# Designing a nanobody against a bacterial mRNA interferase

Target, bacterial mRNA interferase: MNIKRGDIYYADLSPVVGSEQGGVRPVLIIQNDIGNRYSPTVIAAAITSRSTKANLPTHIRLMANESGLAKDSVVLLEQIRTIDKRRLKERMGSLDLGEMGKVDEALSISFGLGVEHNSIT

Starting nanobody, numbered sequentially rather than by an antibody scheme: QVQLVESGGGLAQAGGSLRLSCAASGRINDRWIIAWFRQPPGKEREFVAAGPWSFGSTYYADSVKGRFTISRDNAKNTVYLQMNSLKPEDTAVYYCAAVEWGAITDSDDYDYWGQGTQVTVSS

The two are predicted to dock like this:
Amino acid sequence: MNIKRGDIYYADLSPVVGSEQGGVRPVLIIQNDIGNRYSPTVIAAAITSRSTKANLPTHIRLMANESGLAKDSVVLLEQIRTIDKRRLKERMGSLDLGEMGKVDEALSISFGLGVEHNSIT
Amino acid sequence: QVQLVESGGGLAQAGGSLRLSCAASGRINDRWIIAWFRQPPGKEREFVAAGPWSFGSTYYADSVKGRFTISRDNAKNTVYLQMNSLKPEDTAVYYCAAVEWGAITDSDDYDYWGQGTQVTVSS
């Protein structure tokens, strides 16, 4: 399995608790490619086709024809998990560099990185 | 458009067997997820089994593992649920459902549904 950052895979996210996104669904691989190559695990964000809830700045919309997915979808950059590679199933497509730039911005928001210009701490 | 037609329901004795069929037609291919749900009398609809889909995966509810087997004839776009060692608690209306992708065990993610077939298991 040749997993790369920006790939979209079906993954089994079960079991989950509470508001965690579960089930078998597309996920976006957000782990760096050194980790993707050498680690037994990957870091992934859940993708859903049910995006009618509040639009968070951590949500990246994907249009069906642009993403390789058959449906309009949303990447949930607040629904991030480390998962074993054995949870990954079929590779469904990948995002281009432009789309991954938006993902990188959303990840910074999710993790609270680079959001303050003042250093008063 | 996708249409699903269930068949094979009926009466069975405890310990007996039944085989359900779900014939799918329309814009559906071997990547689509086809699953069985059931609604026991007075209870909510619950997941039974799904698959196999294009990469061979199958999923079973714990209550049916080892007793039920799901299979698919891709040439006919038909999914079968072989139900062995039937119990009275397997009594329910069984529904076939289909979706291109989504949460496999969540009935809310399925876009197309059959009309259902009654399975009754007497003690």

All structures and binding effects here come from computation, not measurement.

## Trial 1

Changing nanobody tyrosine 59 to tryptophan leaves computed binding about level with the starting design, which remains the reference (the best design so far). In CDR2, Tyr59 hydrogen-bonds to target Asp12 and rests against target Val24. The larger tryptophan touches both but loses the hydrogen bond, perhaps an even trade.

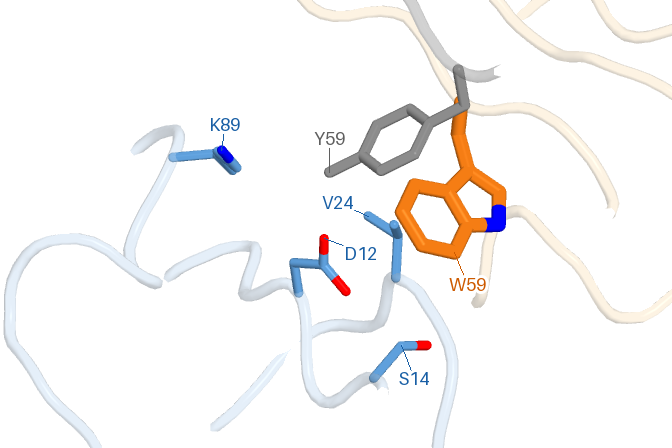
Tyrosine 59 (gray) to tryptophan (orange), with target Asp12, Val24 and Lys89 in blue. These views use one predicted model apiece and draw its polar contacts as dashes; the text counts only contacts that most of the models share.

## Trial 2

With aspartate 30 to serine, phenylalanine 55 to leucine and tryptophan 101 to arginine, computed binding goes down sharply. In the reference, CDR1's Asp30 has no stable contact, CDR2's Phe55 leans on target Lys89 and Glu90, and CDR3's Trp101 lies against target Tyr10, Pro26, Ser49, Lys71 and Ser73. The variant cannot be placed reliably. Losing the aromatic rings is a plausible cause, but the changes are not separated here.

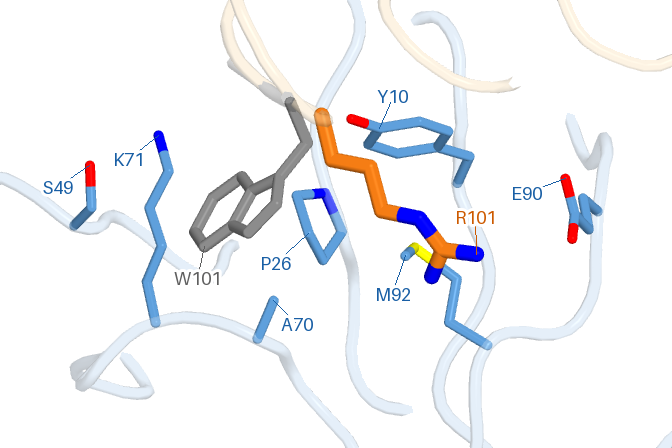
Tryptophan 101 to arginine, overlaid on the reference pose near target Tyr10, Pro26 and Lys71.

## Trial 3

Tryptophan 101 to arginine, on its own, gives a nanobody predicted to bind worse. Its position on the target is uncertain. A flexible, charged side chain probably cannot replace the broad ring against target Tyr10 and Pro26, and target Lys71 may repel it.

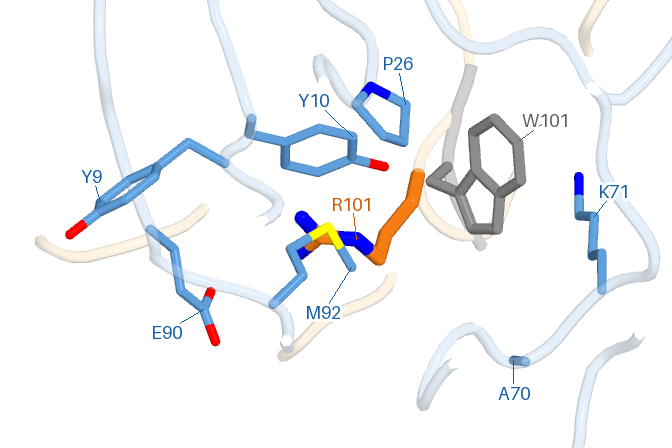
Tryptophan 101 to arginine, superimposed on the reference pose beside target Tyr10, Pro26 and Ala70.

## Trial 4

This trial changes tryptophan 53 to isoleucine, glycine 102 to isoleucine and aspartate 106 to glutamine, and computed binding falls steeply. Beforehand, CDR2's Trp53 touches target Val24, while in CDR3 the Gly102 backbone hydrogen-bonds to target Tyr10 and Asp106 forms a salt bridge with target Arg50. No dependable complex emerges afterward. Crowding at position 102, the lost charge or the lost ring could each contribute.

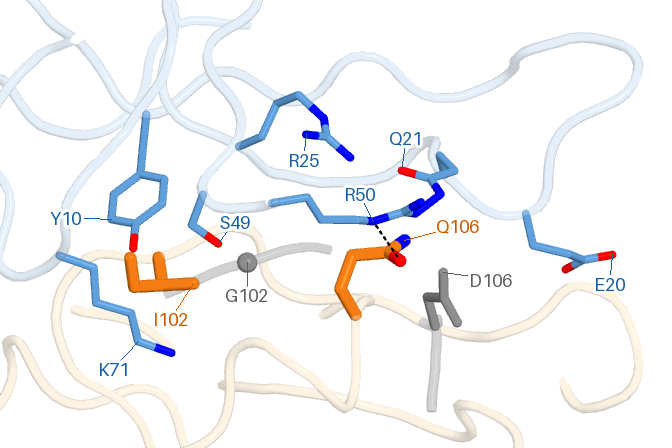
Glycine 102 to isoleucine and aspartate 106 to glutamine, with target Tyr10, Arg25 and Arg50.

## Trial 5

Combining proline 52 to arginine, tyrosine 59 to tryptophan and aspartate 108 to serine raises computed binding, and this variant becomes the reference. CDR2's Pro52 has no lasting contact, whereas Arg52 reaches target Met92 and forms a salt bridge with target Glu90. Nanobody Ser57 gains a hydrogen bond to that glutamate too.

Trp59 keeps target Val24 but loses Asp12, and CDR3's Ser108 hydrogen-bonds to target Arg50, which the aspartate only grazes. The new contacts may explain the gain, though no single change can take the credit.

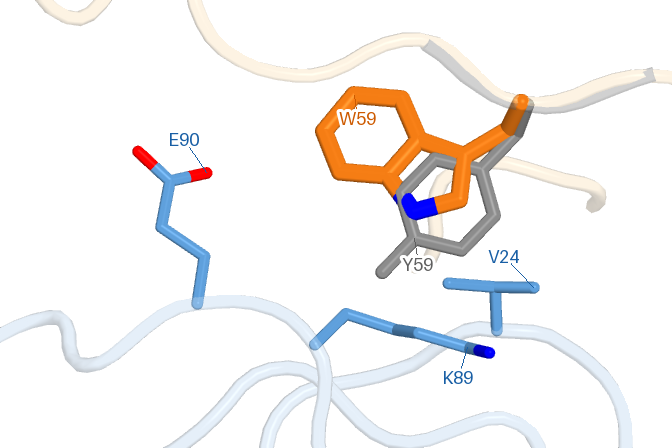
Tyrosine 59 to tryptophan near target Val24, Lys89 and Glu90, with the old nanobody laid onto the new pose.

## Trial 6

After isoleucine 33 to alanine, isoleucine 34 to valine and serine 54 to asparagine, the nanobody is predicted to bind better, and all three changes are carried forward. In CDR1, position 33 gives up its contact with target Tyr10, and position 34 stays off the interface. In CDR2, Asn54 now brushes target Glu90 and Trp59 picks up target Lys89. These small shifts do not clearly explain the gain.

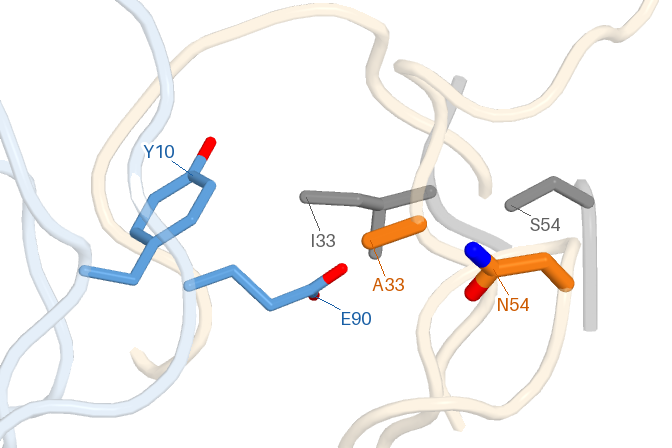
Isoleucine 33 to alanine and serine 54 to asparagine, with target Tyr10 and Glu90.

## Trial 7

Changing arginine 52 to leucine, tryptophan 59 to tyrosine and serine 108 to aspartate brings computed binding down. Leu52 retains the arginine's contact with target Tyr10 but loses target Met92 and the Glu90 salt bridge. Nanobody Trp101 also loses its backbone hydrogen bond to target Lys71. Tyr59 adds a hydrogen bond to target Glu90 and Asp108 a salt bridge with target Arg50, apparently without compensating.

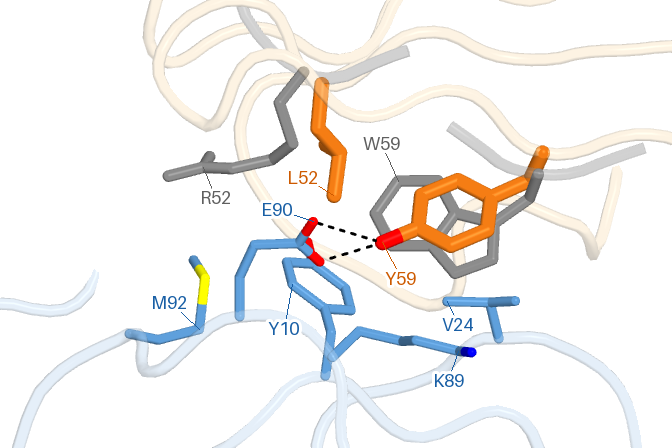
Tryptophan 59 to tyrosine and arginine 52 to leucine, with target Tyr10, Val24, Glu90 and Met92.

## Trial 8

Here tryptophan 101 goes to leucine, aspartate 106 to tyrosine and aspartate 109 to tyrosine, and predicted binding is far worse. In the reference, Trp101 nestles among target Pro26, Leu69, Ala70, Lys71 and Met92 and hydrogen-bonds to target Ser73. Both aspartates pair with target Arg50. The variant has no trustworthy placement, possibly because CDR3 loses its large ring and these negative charges together.

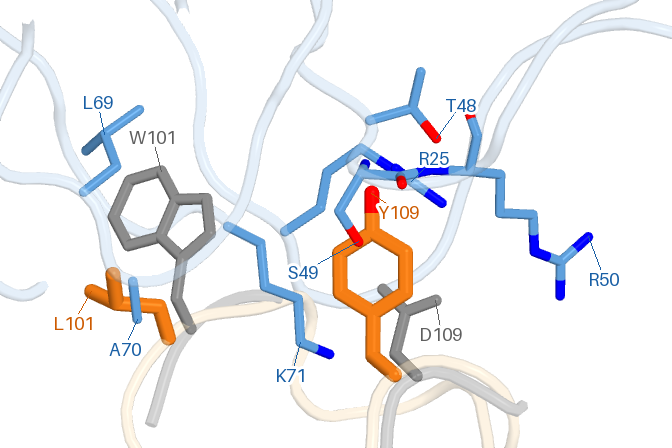
Tryptophan 101 to leucine and aspartate 109 to tyrosine, overlaid on the reference pose near target Ser49, Arg50 and Lys71.

## Trial 9

Arginine 52 to leucine alone makes little difference to computed binding, so the arginine stays. Leu52 still touches target Tyr10 and Glu90, without the salt bridge or the contact with target Met92. This suggests that filling the space matters more here than carrying a charge.

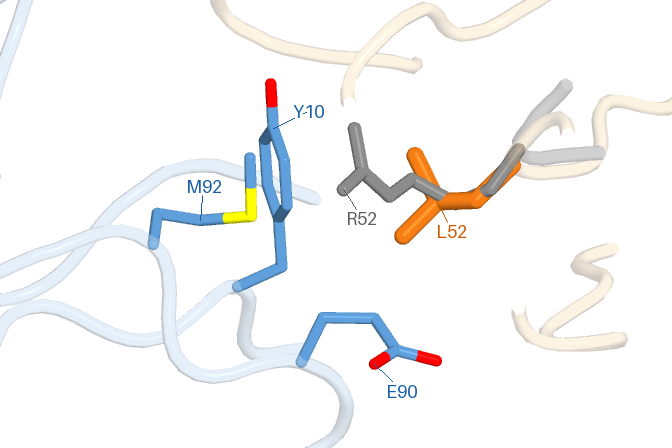
Arginine 52 to leucine, with target Tyr10, Glu90 and Met92.

## Trial 10

When glycine 102 changes to lysine, computed binding drops heavily. The glycine's backbone hydrogen-bonds to target Tyr10, whereas the variant's contacts cannot be assigned with confidence. Glycine fits tight spaces and permits unusual backbone angles, so a long, charged side chain may crowd the site or distort CDR3.

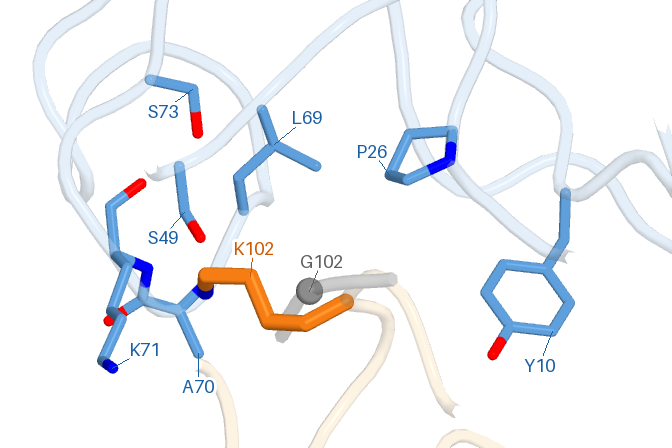
Glycine 102 to lysine, with target Tyr10, Pro26 and Lys71.

## Trial 11

A variant with arginine 31 to leucine, glutamate 100 to tryptophan and alanine 103 to tyrosine is predicted to bind much worse. CDR1's Arg31 only skims target Gly68 and Met92, while CDR3's Glu100 meets target Ala70 and Ala103 meets target Arg25. The new complex is too uncertain to interpret. The bulky rings may not fit, although neither is tested alone.

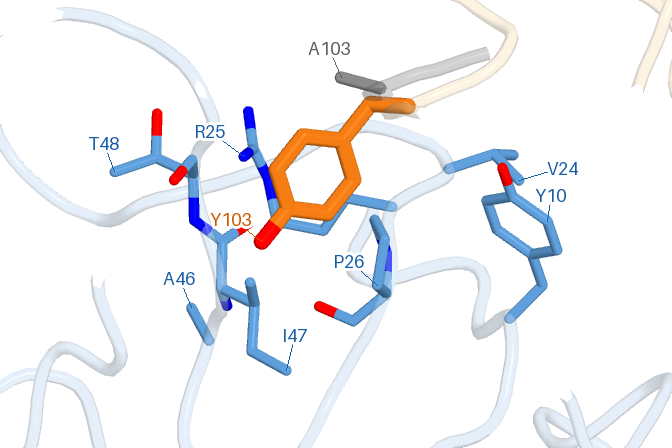
Alanine 103 to tyrosine, laid onto the reference pose near target Val24, Arg25 and Pro26.

## Trial 12

Serine 57 to glycine, valine 99 to proline and serine 108 to lysine together send computed binding far down. In the reference, Ser57 touches target Glu90, Val99 in CDR3 grazes target Lys71, and Ser108 hydrogen-bonds to target Arg50. The variant finds no convincing fit. Proline could bend the loop, and lysine could repel the target's arginine.

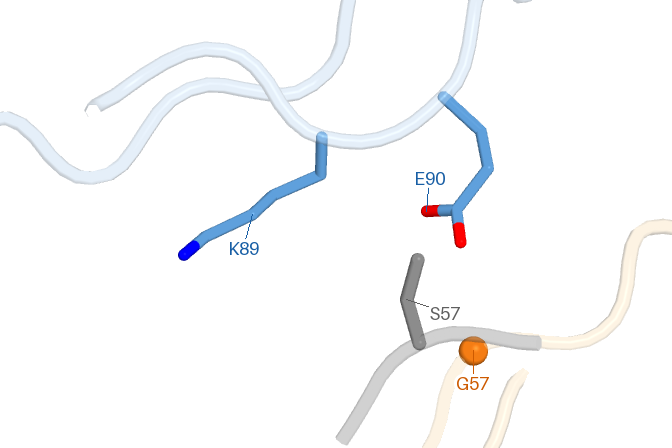
Serine 57 to glycine, with target Lys89 and Glu90.

## Trial 13

Tryptophan 101 to arginine, now made in the current reference, lowers computed binding greatly. As in trial 3, the variant's placement is unreliable. The tryptophan lies against nonpolar target Pro26, Leu69 and Met92, a surface that probably suits a ring much better than a charge.

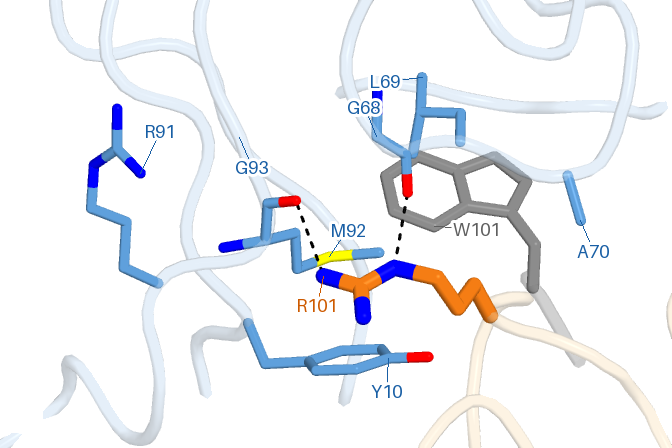
Tryptophan 101 to arginine, with target Tyr10, Leu69 and Met92.

## Trial 14

With arginine 52 to glycine, asparagine 54 to glutamine and aspartate 106 to asparagine, the nanobody is predicted to bind far worse. Gly52 loses target Tyr10, Glu90 and Met92, and Gln54 makes no stable contact. Asn106 exchanges the salt bridge with target Arg50 for a faint touch on target Arg25, while nanobody Ser108 also lets go of Arg50. Loosening both CDR2 and CDR3 may explain the size of the drop.

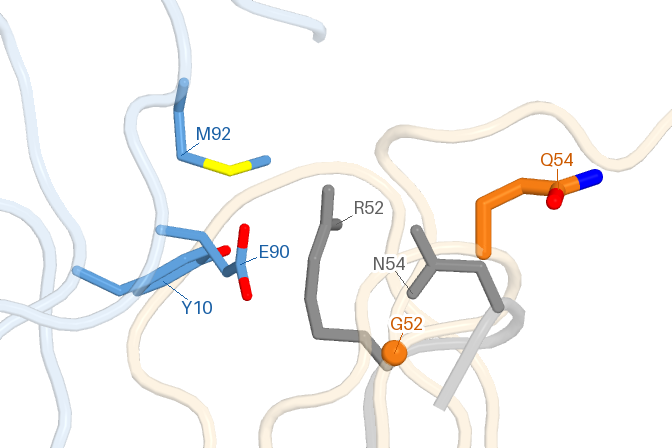
Arginine 52 to glycine and asparagine 54 to glutamine, with target Tyr10, Glu90 and Met92.

## Trial 15

Reverting tryptophan 59 to tyrosine lowers computed binding. Both rings sit against target Val24 and Lys89, so the contacts alone do not explain it, though tryptophan may cover them more fully. The opposite swap is neutral in trial 1, suggesting that the preference depends on the other changes adopted since.

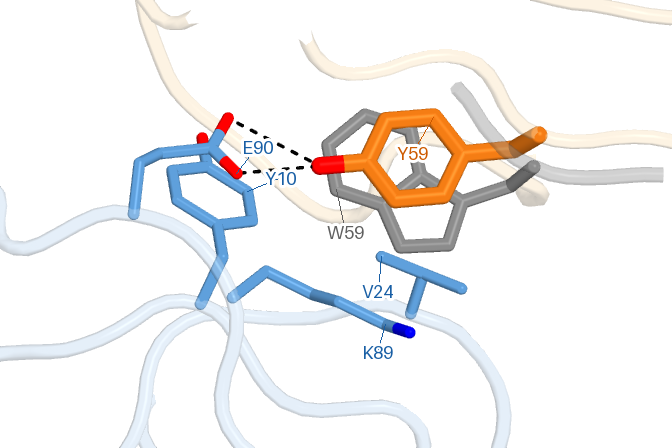
Tryptophan 59 to tyrosine, with target Val24, Lys89 and Glu90.

## Trial 16

Changing serine 108 to aspartate leaves computed binding essentially unchanged, and the reference keeps serine. The hydrogen bond to target Arg50 disappears with no stable contact replacing it, so that bond appears dispensable.

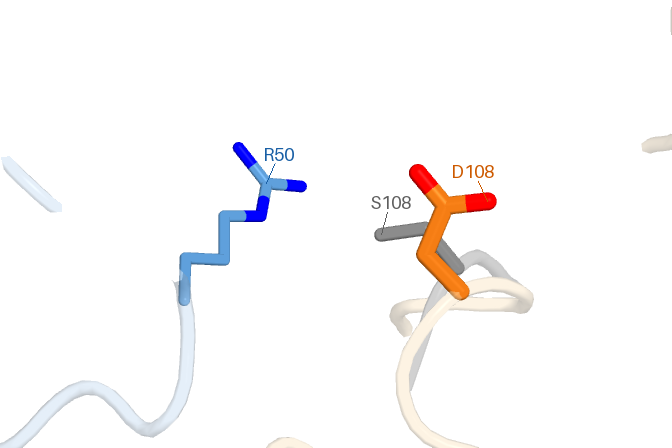
Serine 108 to aspartate, with target Arg50.

## Trial 17

With isoleucine 104 to leucine, computed binding goes up, and the change is kept. Either residue at this CDR3 position rests against target Tyr10 and Val24 and shares a backbone-to-backbone hydrogen bond with the valine. The contacts do not distinguish them, but leucine branches farther from the backbone and may fit more comfortably.

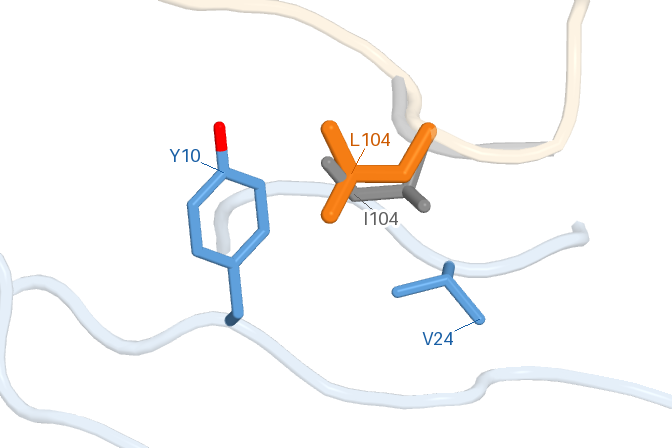
Isoleucine 104 to leucine, with target Tyr10 and Val24.

## The resulting design

The best design combines the changes from trials 5, 6 and 17, giving it Ala33, Val34, Arg52, Asn54, Trp59, Leu104 and Ser108. It is predicted to bind far better than the starting nanobody, and its interface is modelled with confidence.

Final sequence: QVQLVESGGGLAQAGGSLRLSCAASGRINDRWAVAWFRQPPGKEREFVAAGRWNFGSTWYADSVKGRFTISRDNAKNTVYLQMNSLKPEDTAVYYCAAVEWGALTDSSDYDYWGQGTQVTVSS

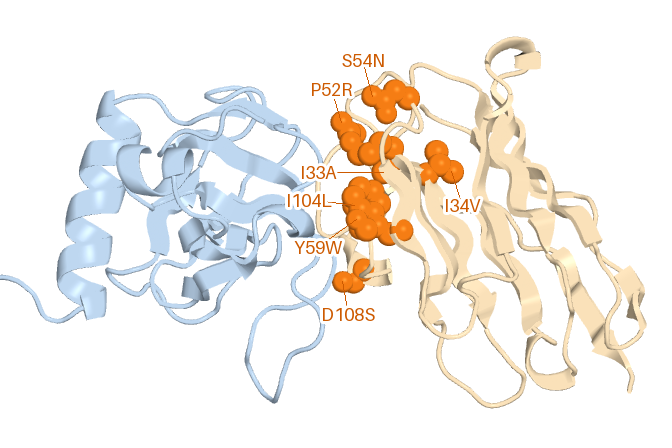
The final complex, with the target pale blue, the nanobody pale orange and side chains that differ from the start as orange spheres.

## What this target wants from a binder

The predictions favor an interface centered on CDR3. Tryptophan at 101 covers target Pro26, Leu69 and Met92 and hydrogen-bonds to target Lys71 and Ser73. Glycine suits 102, beside target Tyr10, and a small residue probably suits 103. Leucine is preferred to isoleucine at 104, where it joins nanobody Thr105 in hydrogen-bonding to the backbone of target Val24.

Aspartates at 106, 109 and 111 complement the target's basic Arg50 and Lys71 region, although none is tested alone. In the final model, Asp109 hydrogen-bonds to target Ser49 and Lys71, and only Asp111 keeps a salt bridge, with that lysine. Position 108 accepts serine or aspartate.

In CDR2, the predictions favor tryptophan at 59 against target Val24 and Lys89, at least alongside the other adopted changes. Position 52 seems to need enough side chain to reach target Tyr10 and Glu90, which arginine and leucine both supply.

The clearest things to avoid are arginine at 101 and lysine at 102. On the weaker evidence of combined changes, the predictions also disfavor large rings at 100 and 103, glycine at 52, and removing the negative charges at 106 and 109.